The target is the phosphocarrier protein HPr, a small bacterial protein that relays phosphate during sugar uptake. The binder is an antibody Fv, made of one heavy and one light variable domain.

Target: MYEKQVQVINETGLHARPASLFIAEAMKFKSNITLIKEGKTANGKSMLNVLSLGMNKGTIITIKAEGDDEQLAVEKLADFITNLKD

Starting binder: VH: QVQLVQSGAEVKKPGSSVKVSCKASGGTFRDSIFSWVRQAPGQGLEWMGGIILILDTINYAQKFQGRVTITADESTSTAYMELSSLRSEDTAVYYCARIESFSGSGVLAHVWGQGTMVTVSS VL: QSVLTQPPSVSGAPGQRVTISCTGGNSNIGAGRAVHWYQQLPGAAPKLLIYGNSKRASGVPDRFSGSQSGTSASLAITGLQADDEADYYCQSLDNSSDRLFFGGGTQLTVL

The predicted pose of the binder on its target:
């Protein structure tokens, strides 16, 4: 298991389109992906789960992964979040 | 501004199938997330399933699993819902809805088509 | 069977305040999933009214408001008008089933 905290920095956050791009990236990894916001969890490969978590600008989330590629998954998804543009 | 225009009303016999279309205009079709929701006369809204186009992901409500098929055609910007093995209980208005992303606290809200009445009678 | 419970009907006189409740559980509203509200006028498709618990859709007057606490949400309508007579539905995602659910709907009558 591996995890990392990141902050959402883009003005509009992870609304439908950037969230779908996040899901597409997450689906490349074999690990189970969990997003955690203020103790609340979401399946990182579920579009509906992720969108309802409410990740707007300034939100701090934990990206957690469990599986063979867990470290790569967390690092790539964290980079996705920190490089997200509007 | 996104607009959704659905196909016209249909009258069907029990045991047959119906395919309802939902043509979207405005926005980028491939970025769309569609839901199909039905409403029997005098009843509430009942979610049937949905499709996330960019992910090619389709989810069905368990009640409709095996009878409902949701598809889309990017070349015509049209989503489809087909319901098979129709029964009189399937008489309802069938809505397509597109999920619109709103900034703020993680909103997924529906913008609705006008609805398609499907009547199943013998 | 809905995981979100609404009263089947509420009523009020013109000018009054009414509230419509939406009660969920720990796997949806109680897990921090946003609640959305739709208004369905007679013979019409549902129309988005409130999103993200408390934000009004474009063109919705501020006499409509939404709130959330614990496992429940509430839609409030002040200055009740005859044109508010409609069905109202709440909606939220349920984490345990990974599905969107509508409440059973509430018929508002303006007397």
């Amino acid at each position: 298991m591996y995890e990392k905290q990141v902050q959402v920095i883009n003005e509009t956050g992870l609304h439908a389109r950037p969230a779908s791009l996040f899901i597409a990236e997450a689906m490349k990894f074999k690990s189970n992906i969990t997003l955690i916001k203020e103790g609340k969890t979401a399946n990182g490969k579920s579009m509906l789960n992720v969108l309802s978590l409410g990740m707007n600008k300034g939100t701090i989330i934990t990206i957690k992964a469990e599986g063979d590629d867990e470290q790569l998954a967390v690092e790539k998804l964290a980079d996705f979040i920190t490089n997200l543009k509007d | 501004q996104v607009q959704l225009v659905q196909s016209g009303a249909e009258v069907k016999k029990p045991g047959s199938s119906v395919k309802v279309s939902c043509k979207a205009s405005g926005g980028t079709f491939r970025d769309s997330i569609f839901s199909w929701v039905r409403q029997a006369p005098g009843q509430g809204l009942e979610w049937m399933g949905g499709i996330i186009l960019i992910l090619d992901t389709i989810n069905y409500a368990q009640k409709f699993q095996g009878r409902v098929t949701i598809t889309a055609d990017e070349s015509t910007s049209t989503a489809y819902m087909e319901l098979s093995s129709l029964r009189s209980e399937d008489t309802a208005v069938y809505y397509c809805a597109r999920i619109e992303s709103f900034s703020g606290s993680g909103v997924l809200a529906h913008v609705w088509g006008q609805g398609t009445m499907v009547t199943v009678s013998s | 069977q809905s995981v979100l419970t609404q009263p089947p009907s509420v009523s009020g006189a013109p000018g009054q305040r009414v509230t419509i409740s939406c009660t969920g559980g720990n796997s949806n509203i109680g897990a921090g999933r946003a609640v959305h509200w739709y208004q369905q006028l007679p013979g019409a498709a549902p129309k988005l009214l409130i999103y993200g618990n408390s934000k009004r859709a474009s063109g919705v007057p501020d006499r409509f408001s939404g709130s959330q606490s614990g496992t429940s949400a509430s839609l409030a309508i002040t200055g009740l008008q005859a044109d508010d007579e409609a069905d109202y539905y709440c909606q939220s995602l349920d984490n345990s089933s990974d599905r969107l659910f509508f409440g059973g709907g509430t018929q508002l009558t303006v007397l």

Residues are numbered sequentially along each chain as shown. The site includes the target's helical residues Arg17, Ser20, Ile23, Met47, Leu48, Asn49 and Ser52, with Ser46 in a neighboring loop. In the starting model, heavy Asp31 forms a salt bridge with target Arg17, while heavy Ile52, Ile54 and Leu55 cover Met47, Ser20 and Ile23. Light Arg33 reaches Asn49 and Ser52, light Leu93 covers Leu48, and light Asp98 hydrogen-bonds to Ser46.

The structures are modelled, and every verdict on binding is also computed, from a structure prediction model's scoring of the interface; nothing here is measured. The reference is the best design so far, and each mutant is compared with it.

## Trial 1: heavy 103 and 108

What happens when two residues of the third heavy loop change together, Ser103 to Tyr and Leu108 to Asp?

Prediction: This mutant is disfavored by the calculation, so the starting design remains the reference. Neither original residue has a steady contact with the target, and the mutant's placement is too uncertain to read new ones. Asp108 puts a charge where a nonpolar side chain was, which may contribute, but the contacts do not explain the result.

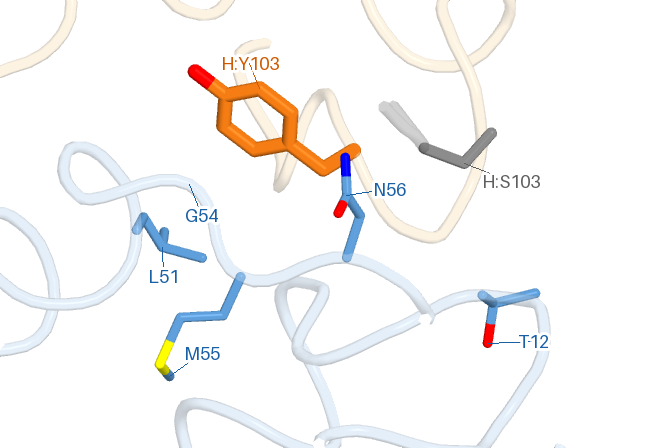
Heavy Ser103 to Tyr near target Leu51, Gly54 and Asn56, with the old side chain gray, the new one orange and the target's residues blue. Dashes in these pictures mark polar contacts in a single prediction; the text follows the consensus of the predictions, so the two can differ.

## Trial 2: heavy 101 and 108

In the same heavy loop, how does the reference respond to Ser101 to Leu with Leu108 to His?

Prediction: Together, these edits are predicted to impair binding, and the reference stays. Ser101 and Leu108 both lack steady target contacts beforehand, and no dependable arrangement emerges afterward. The contacts therefore give no reason for the loss, nor do they show which edit matters more.

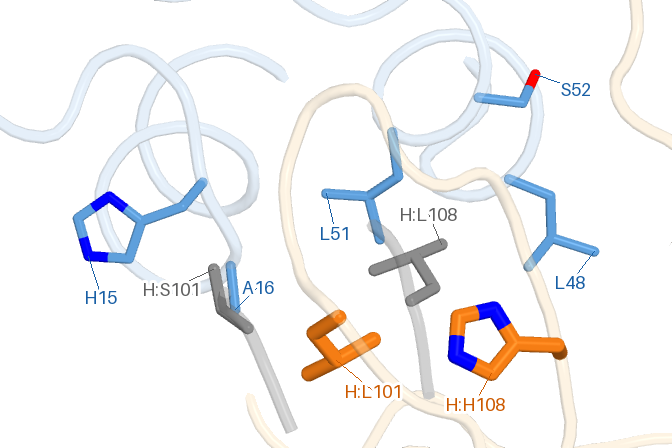
Heavy Ser101 to Leu and Leu108 to His, near target His15, Leu48 and Leu51.

## Trial 3: heavy 55 and light 33

One edit trims the second heavy loop, Leu55 to Val; the other changes the first light loop, Arg33 to Tyr. What does the pair do?

Prediction: A loss is predicted, and the reference is unchanged. Leu55 covers target Ile23 and Met47, while light Arg33 hydrogen-bonds to Asn49 and rests against Ser52. The mutant has no trustworthy pose to show what replaces these contacts. Valine is smaller than leucine and may cover less of the nonpolar surface, but the effect of Tyr33 cannot be separated here.

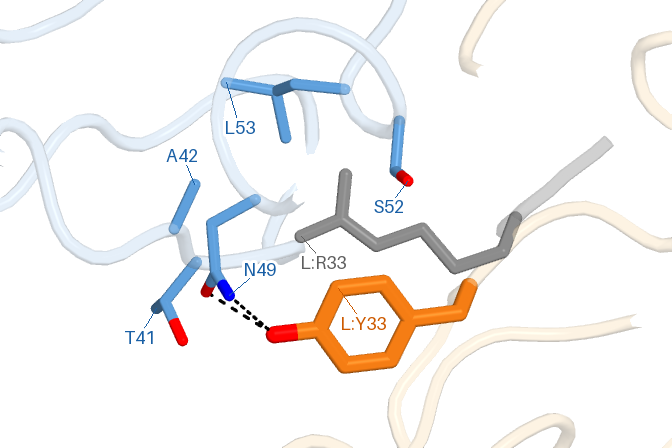
Light Arg33 to Tyr, near target Thr41, Asn49 and Ser52.

## Trial 4: heavy 31 and 106

Would the reference tolerate Asp31 to Arg in the first heavy loop alongside Gly106 to Ile in the third?

Prediction: The calculation strongly disfavors this mutant, and the reference stands. Asp31 holds a salt bridge with target Arg17, whereas Gly106 only grazes Ser52. Arg31 reverses the charge and would sit near another arginine, so repulsion is a likely contributor. The mutant's own contacts remain unresolved, as does the share due to Ile106.

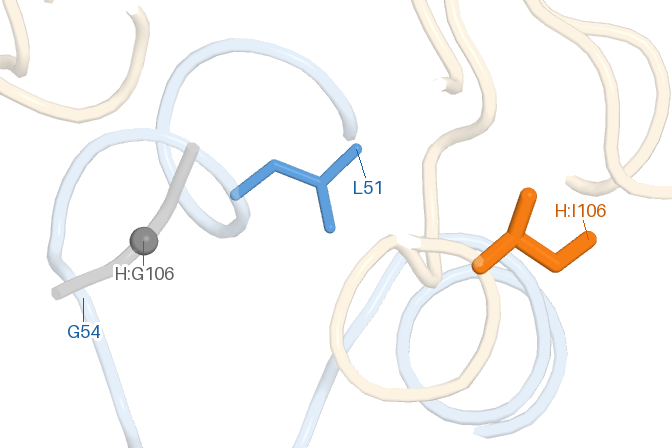
Heavy Gly106 to Ile, near target Leu51 and Gly54, with the mutant laid onto the earlier design's pose.

## Trial 5: heavy 52 and 106

How does the reference fare with Ile52 to Met in the second heavy loop and Gly106 to Trp in the third?

Prediction: A large loss is predicted, and the edits are not carried forward. Ile52 begins against target Met47, and Gly106 makes slight contact with Ser52. Methionine is also nonpolar, so a change in polarity at 52 does not account for the result. Without a reliable new interface, the cause stays open.

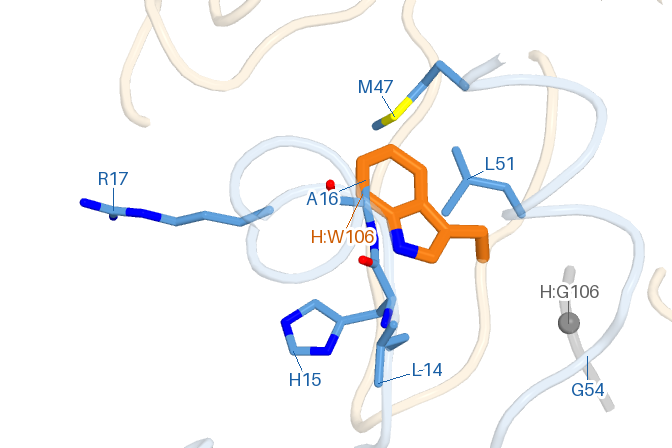
Heavy Gly106 to Trp, near target His15, Met47 and Leu51, with the mutant laid onto the earlier design's pose.

## Trial 6: heavy 106 and 107

What if two neighbors in the third heavy loop change, Gly106 to Glu and Val107 to Pro?

Prediction: This mutant is favored by the calculation and becomes the reference, carrying both edits. Gly106 and Val107 make only light contact with target Ser52 and Leu51. Afterward, Glu106 has no steady contact, while Pro107 rests firmly against Ser52. That new contact may help, but the pair does not isolate proline's contribution.

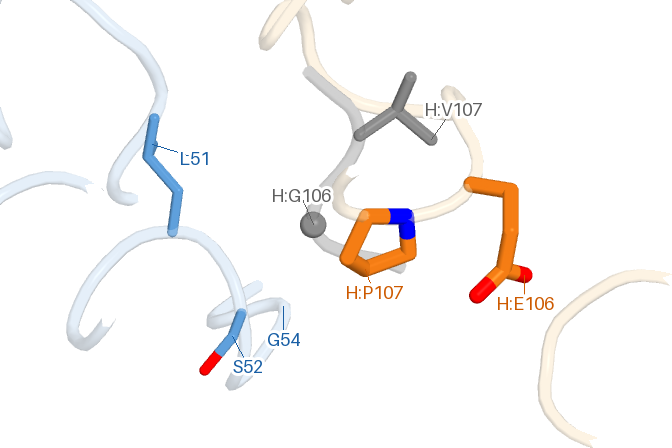
Heavy Gly106 to Glu and Val107 to Pro, near target Leu51, Ser52 and Gly54.

## Trial 7: heavy 31 and light 33

Both edits here keep the sign of the charge: heavy Asp31 to Glu and light Arg33 to Lys, each in its chain's first loop. Does the reference benefit?

Prediction: The pair is predicted to improve binding, so the new reference carries Glu31 and Lys33. In the preceding model, Asp31 only brushes target Ala16 and Arg17; Glu31 packs against Ala16 and forms a salt bridge with Arg17. Glutamate's longer acidic side chain plausibly helps. Lys33 keeps hydrogen bonds to Asn49 and the backbone of Thr41 but loses Arg33's bond to Ser52.

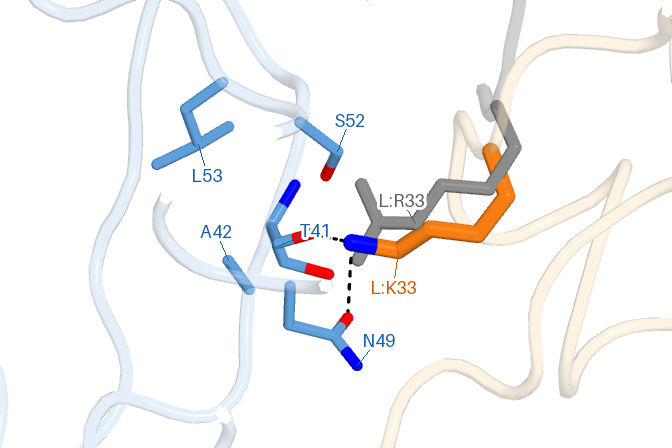
Light Arg33 to Lys, near target Thr41, Asn49 and Ser52.

## Trial 8: heavy 52 and light 94

Can the reference accept a smaller Ile52 to Val in the second heavy loop together with Asp94 to Lys in the third light loop?

Prediction: Binding is predicted to weaken, and the reference is retained. Val52 still covers target Met47, as Ile52 did. Asp94's backbone hydrogen bond to Asn49 is gone, leaving Lys94 in marginal contact. Light Leu93 also loses its packing on Asn49, and light Ser97 its backbone hydrogen bond to Ser46. These losses may explain the result, though the edits remain unseparated.

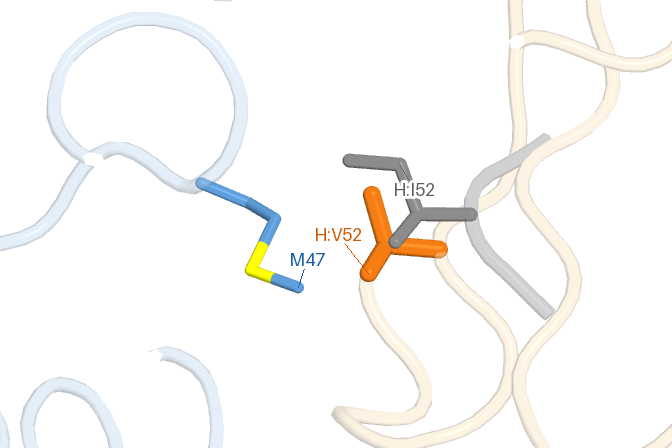
Heavy Ile52 to Val, near target Met47.

## Trial 9: heavy 105 and light 96

What follows from Ser105 to Arg in the third heavy loop and Ser96 to Asn in the third light loop?

Prediction: Little change is predicted, and the reference is kept. Ser105 touches target Leu51, Gly54 and Asn56 only lightly, and Arg105 has no steady contact. Asn96 retains the backbone hydrogen bond to Asn43, which may be why its new side chain matters little. Elsewhere, light Leu100 no longer packs on Leu48.

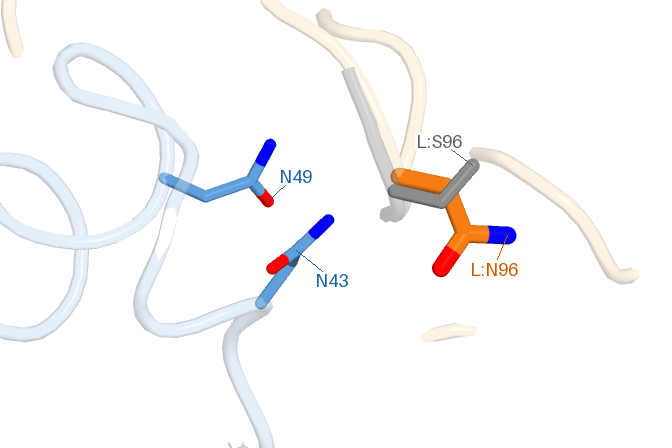
Light Ser96 to Asn, near target Asn43 and Asn49.

## Trial 10: light 97 and 98

How much do two adjacent residues in the third light loop matter when Ser97 becomes Gly and Asp98 becomes Tyr?

Prediction: The predicted loss is large, and neither edit is adopted. Asp98 hydrogen-bonds to target Ser46 and to the backbone of Met47 and Leu48, while also packing on Ser46 and Leu48. Tyr98 keeps only the Ser46 packing and gains a hydrogen bond to the backbone of Lys45. Losing the acidic group is a plausible reason. Gly97 keeps its backbone bond to Ser46 but not the one to Asn49, and a few new contacts elsewhere do not rescue the score.

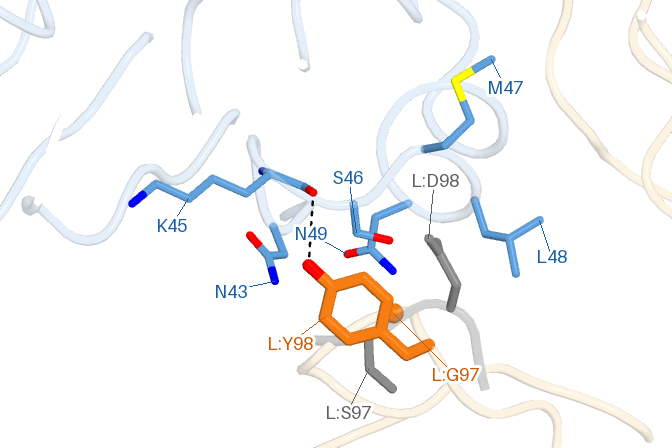
Light Ser97 to Gly and Asp98 to Tyr, near target Lys45, Ser46, Met47 and Leu48.

## Trial 11: heavy 55 and light 98

Does the reference survive Leu55 to Ser in the second heavy loop with Asp98 to Lys in the third light loop?

Prediction: This combination is strongly disfavored by the calculation, leaving the reference in place. Leu55 covers target Ser20 and Met47, and Asp98 supplies the hydrogen bonds around Ser46 to Leu48 described above. The mutant yields no clear pose. Serine is small and polar, and lysine reverses the charge at 98; either change could contribute.

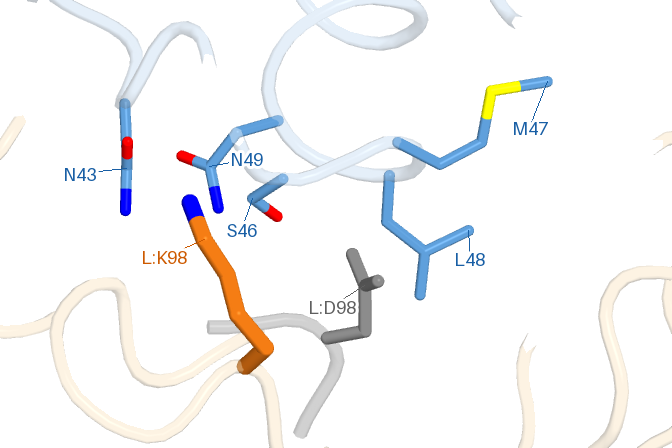
Light Asp98 to Lys, near target Ser46, Met47 and Leu48, with the mutant laid onto the earlier design's pose.

## Trial 12: light 93 and 96

In the third light loop, what is the effect of Leu93 to Asn and Ser96 to Val?

Prediction: The mutant shows a predicted loss, so the reference persists. Leu93 packs on target Leu48 and Asn49; Asn93 merely skims them and Ser52. Asparagine's polarity suits Leu48 less well, a likely factor. Val96 keeps its backbone hydrogen bond to Asn43. Light Asn95 gains bonds to Thr41 and Asn43, but heavy Leu108 loses its packing on Leu51.

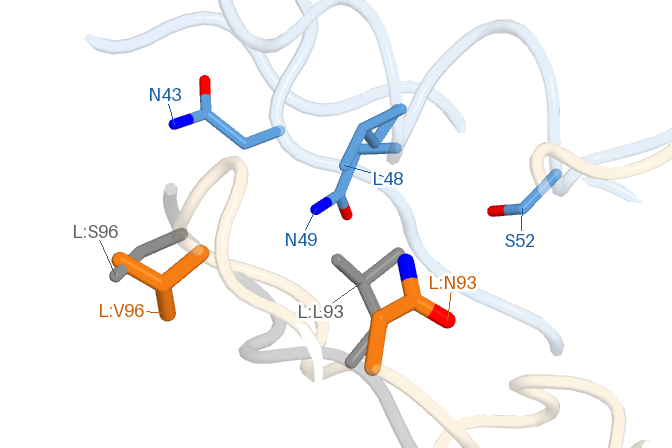
Light Leu93 to Asn and Ser96 to Val, near target Asn43, Leu48 and Asn49.

## Trial 13: heavy 32 and light 33

Two tyrosines enter the first loops, heavy Ser32 to Tyr and light Lys33 to Tyr. What do they do to the current reference?

Prediction: A large gain is predicted, and both edits pass into the new reference. Heavy position 32 has no steady target contact before or after. Light Tyr33 keeps Lys33's hydrogen bonds to target Asn49 and the backbone of Thr41, and adds packing on Lys40, Asn49 and Ser52. Its broad aromatic ring may account for that packing. Heavy Glu106 and Pro107 also gain contacts, while heavy Leu108 and light Leu93 lose some. Tyr33 fared poorly beside heavy Val55 in an earlier background, so its benefit may depend on its surroundings.

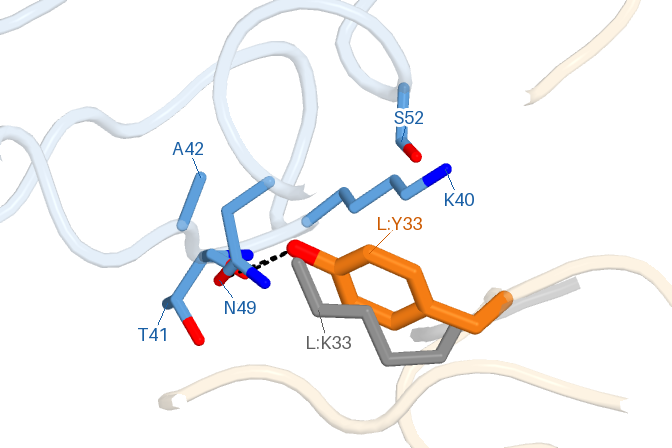
Light Lys33 to Tyr, near target Lys40, Thr41, Asn49 and Ser52.

## Trial 14: heavy 107 and light 94

Would an aromatic residue serve in the third heavy loop, with Pro107 to Phe, while light Asp94 becomes Asn?

Prediction: The pair is predicted to impair binding, and the reference holds. Pro107 packs on target Leu48, Leu51 and Ser52; Phe107 has no steady contact. Heavy Glu31 and Glu106 lose salt bridges with Arg17 and Lys40. Heavy Ile99 and Leu108 pick up some nonpolar packing, and Asn94 keeps the backbone bond to Asn49. Phenylalanine's larger size may disturb the loop.

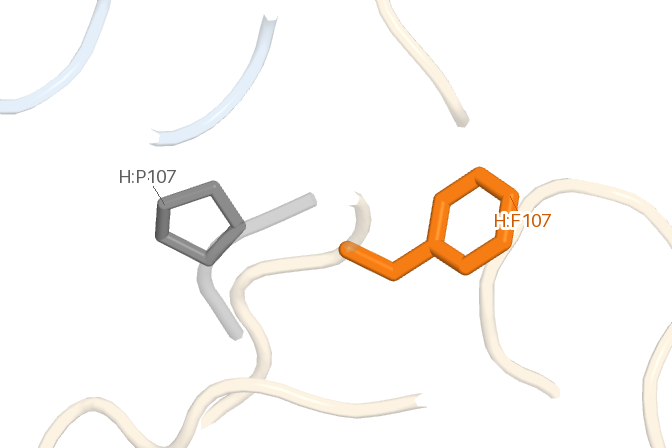
Heavy Pro107 to Phe, with the old binder laid onto the new pose and no target residue close enough to be drawn.

## Trial 15: heavy 55 and light 33

What changes with Leu55 to Phe in the second heavy loop and Tyr33 to Phe in the first light loop?

Prediction: The calculation disfavors this mutant by a wide margin, and the reference remains. Leu55 covers target Ser20, Ile23 and Met47, while Tyr33 combines packing with hydrogen bonds. Phe33 keeps an aromatic ring but lacks the hydroxyl, so its side chain cannot make those bonds. Phe55 may also matter, and no firm pose exists to separate them.

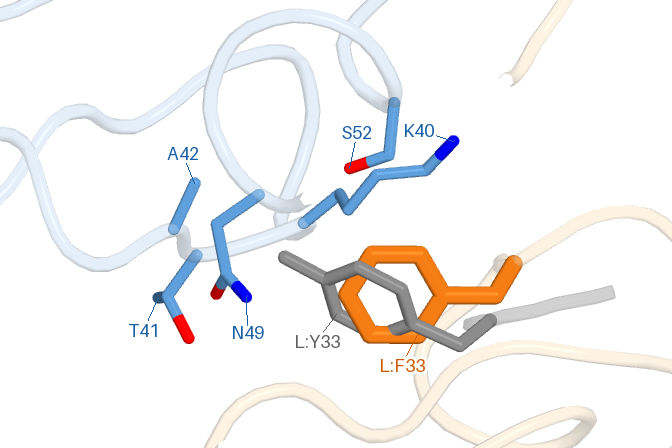
Light Tyr33 to Phe, near target Lys40, Thr41, Asn49 and Ser52.

## Trial 16: heavy 31 and 107

Consider Glu31 to Ile in the first heavy loop and Pro107 to Glu in the third. Is either chemistry acceptable?

Prediction: Together they bring a large predicted loss, and the reference is untouched. Glu31 forms the salt bridge with target Arg17, and Pro107 covers Leu48, Leu51 and Ser52. Isoleucine cannot form a salt bridge, and a charged Glu107 is poorly matched to the leucines. The new interface is too uncertain to apportion the effect.

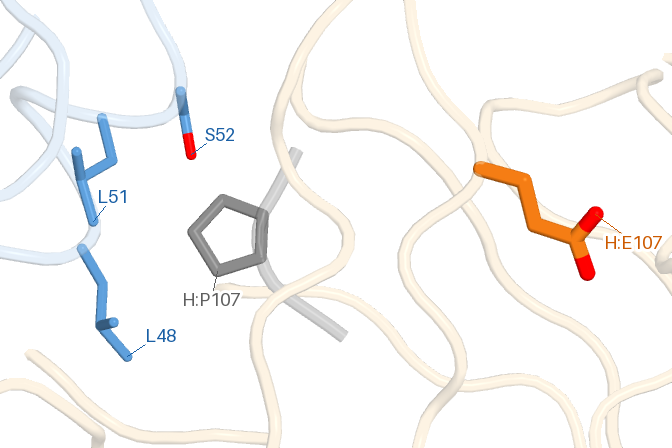
Heavy Pro107 to Glu, near target Leu48, Leu51 and Ser52, with the mutant laid onto the earlier design's pose.

## Trial 17: heavy 54 and 55

How sensitive is the second heavy loop to Ile54 to Leu and Leu55 to Ala?

Prediction: No meaningful change is predicted, and the reference is not replaced. Ile54 packs on target Ser20, whereas Leu54 shifts to Ala16 and Arg17. Ala55 only grazes Ser20, giving up Leu55's cover of Ile23 and Met47. The new contacts at 54 may offset that loss, since leucine keeps a sizable nonpolar side chain there.

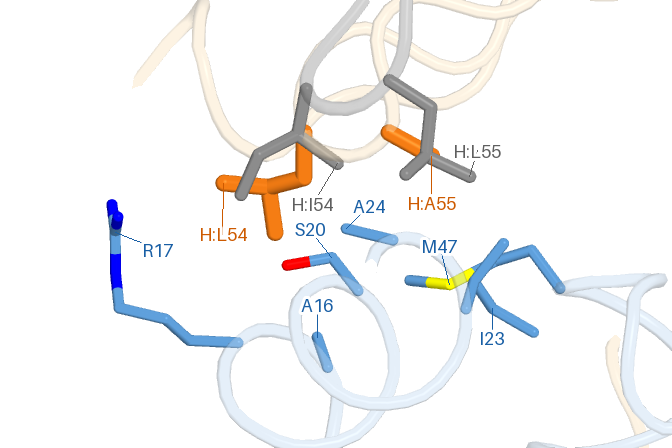
Heavy Ile54 to Leu and Leu55 to Ala, near target Arg17, Ser20, Ile23 and Met47.

## The overall best

The best design is the reference set in Trial 13, with a large predicted gain over the start. It carries heavy Glu31, Tyr32, Glu106 and Pro107, and light Tyr33.

Final binder: VH: QVQLVQSGAEVKKPGSSVKVSCKASGGTFREYIFSWVRQAPGQGLEWMGGIILILDTINYAQKFQGRVTITADESTSTAYMELSSLRSEDTAVYYCARIESFSGSEPLAHVWGQGTMVTVSS VL: QSVLTQPPSVSGAPGQRVTISCTGGNSNIGAGYAVHWYQQLPGAAPKLLIYGNSKRASGVPDRFSGSQSGTSASLAITGLQADDEADYYCQSLDNSSDRLFFGGGTQLTVL

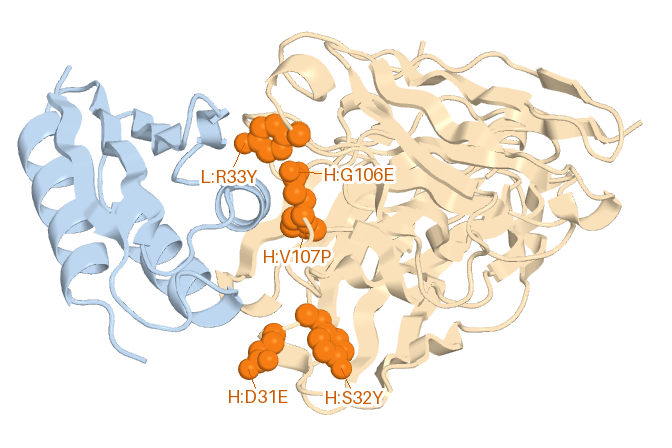
The whole final complex, with the target pale blue, the binder pale orange and the side chains that differ from the start as orange spheres.

## What this target wants from a binder

The predictions favor an acidic residue at heavy 31, facing target Arg17; glutamate does well there, while mutants with arginine or isoleucine score far worse. Heavy 52 and 54 favor nonpolar side chains against Met47 and Ser20. Leucine at heavy 55 covers Ile23 and Met47, but alanine beside Leu54 scores about the same, so its size is not a firm requirement.

In the third heavy loop, Glu106 and Pro107 are favored as a pair: the final model places Glu106 against Lys40 and Pro107 against Leu48, Leu51 and Ser52. Phenylalanine or glutamate at 107 appears in losing pairs.

On the light chain, tyrosine at 33 offers both an aromatic face and hydrogen bonding, though its value seems to depend on context. Leu93 suits Leu48, and Asp98 suits the Ser46 to Leu48 stretch; tyrosine or lysine at 98 accompanies large losses. Positions 94, 96 and 97 contribute mainly through their backbones, so preserving the loop's path matters there.

The predictions advise against reversing charge at heavy 31 or light 98, and against putting polar groups over the target's leucines. Because the edits came in pairs, each of these preferences remains provisional.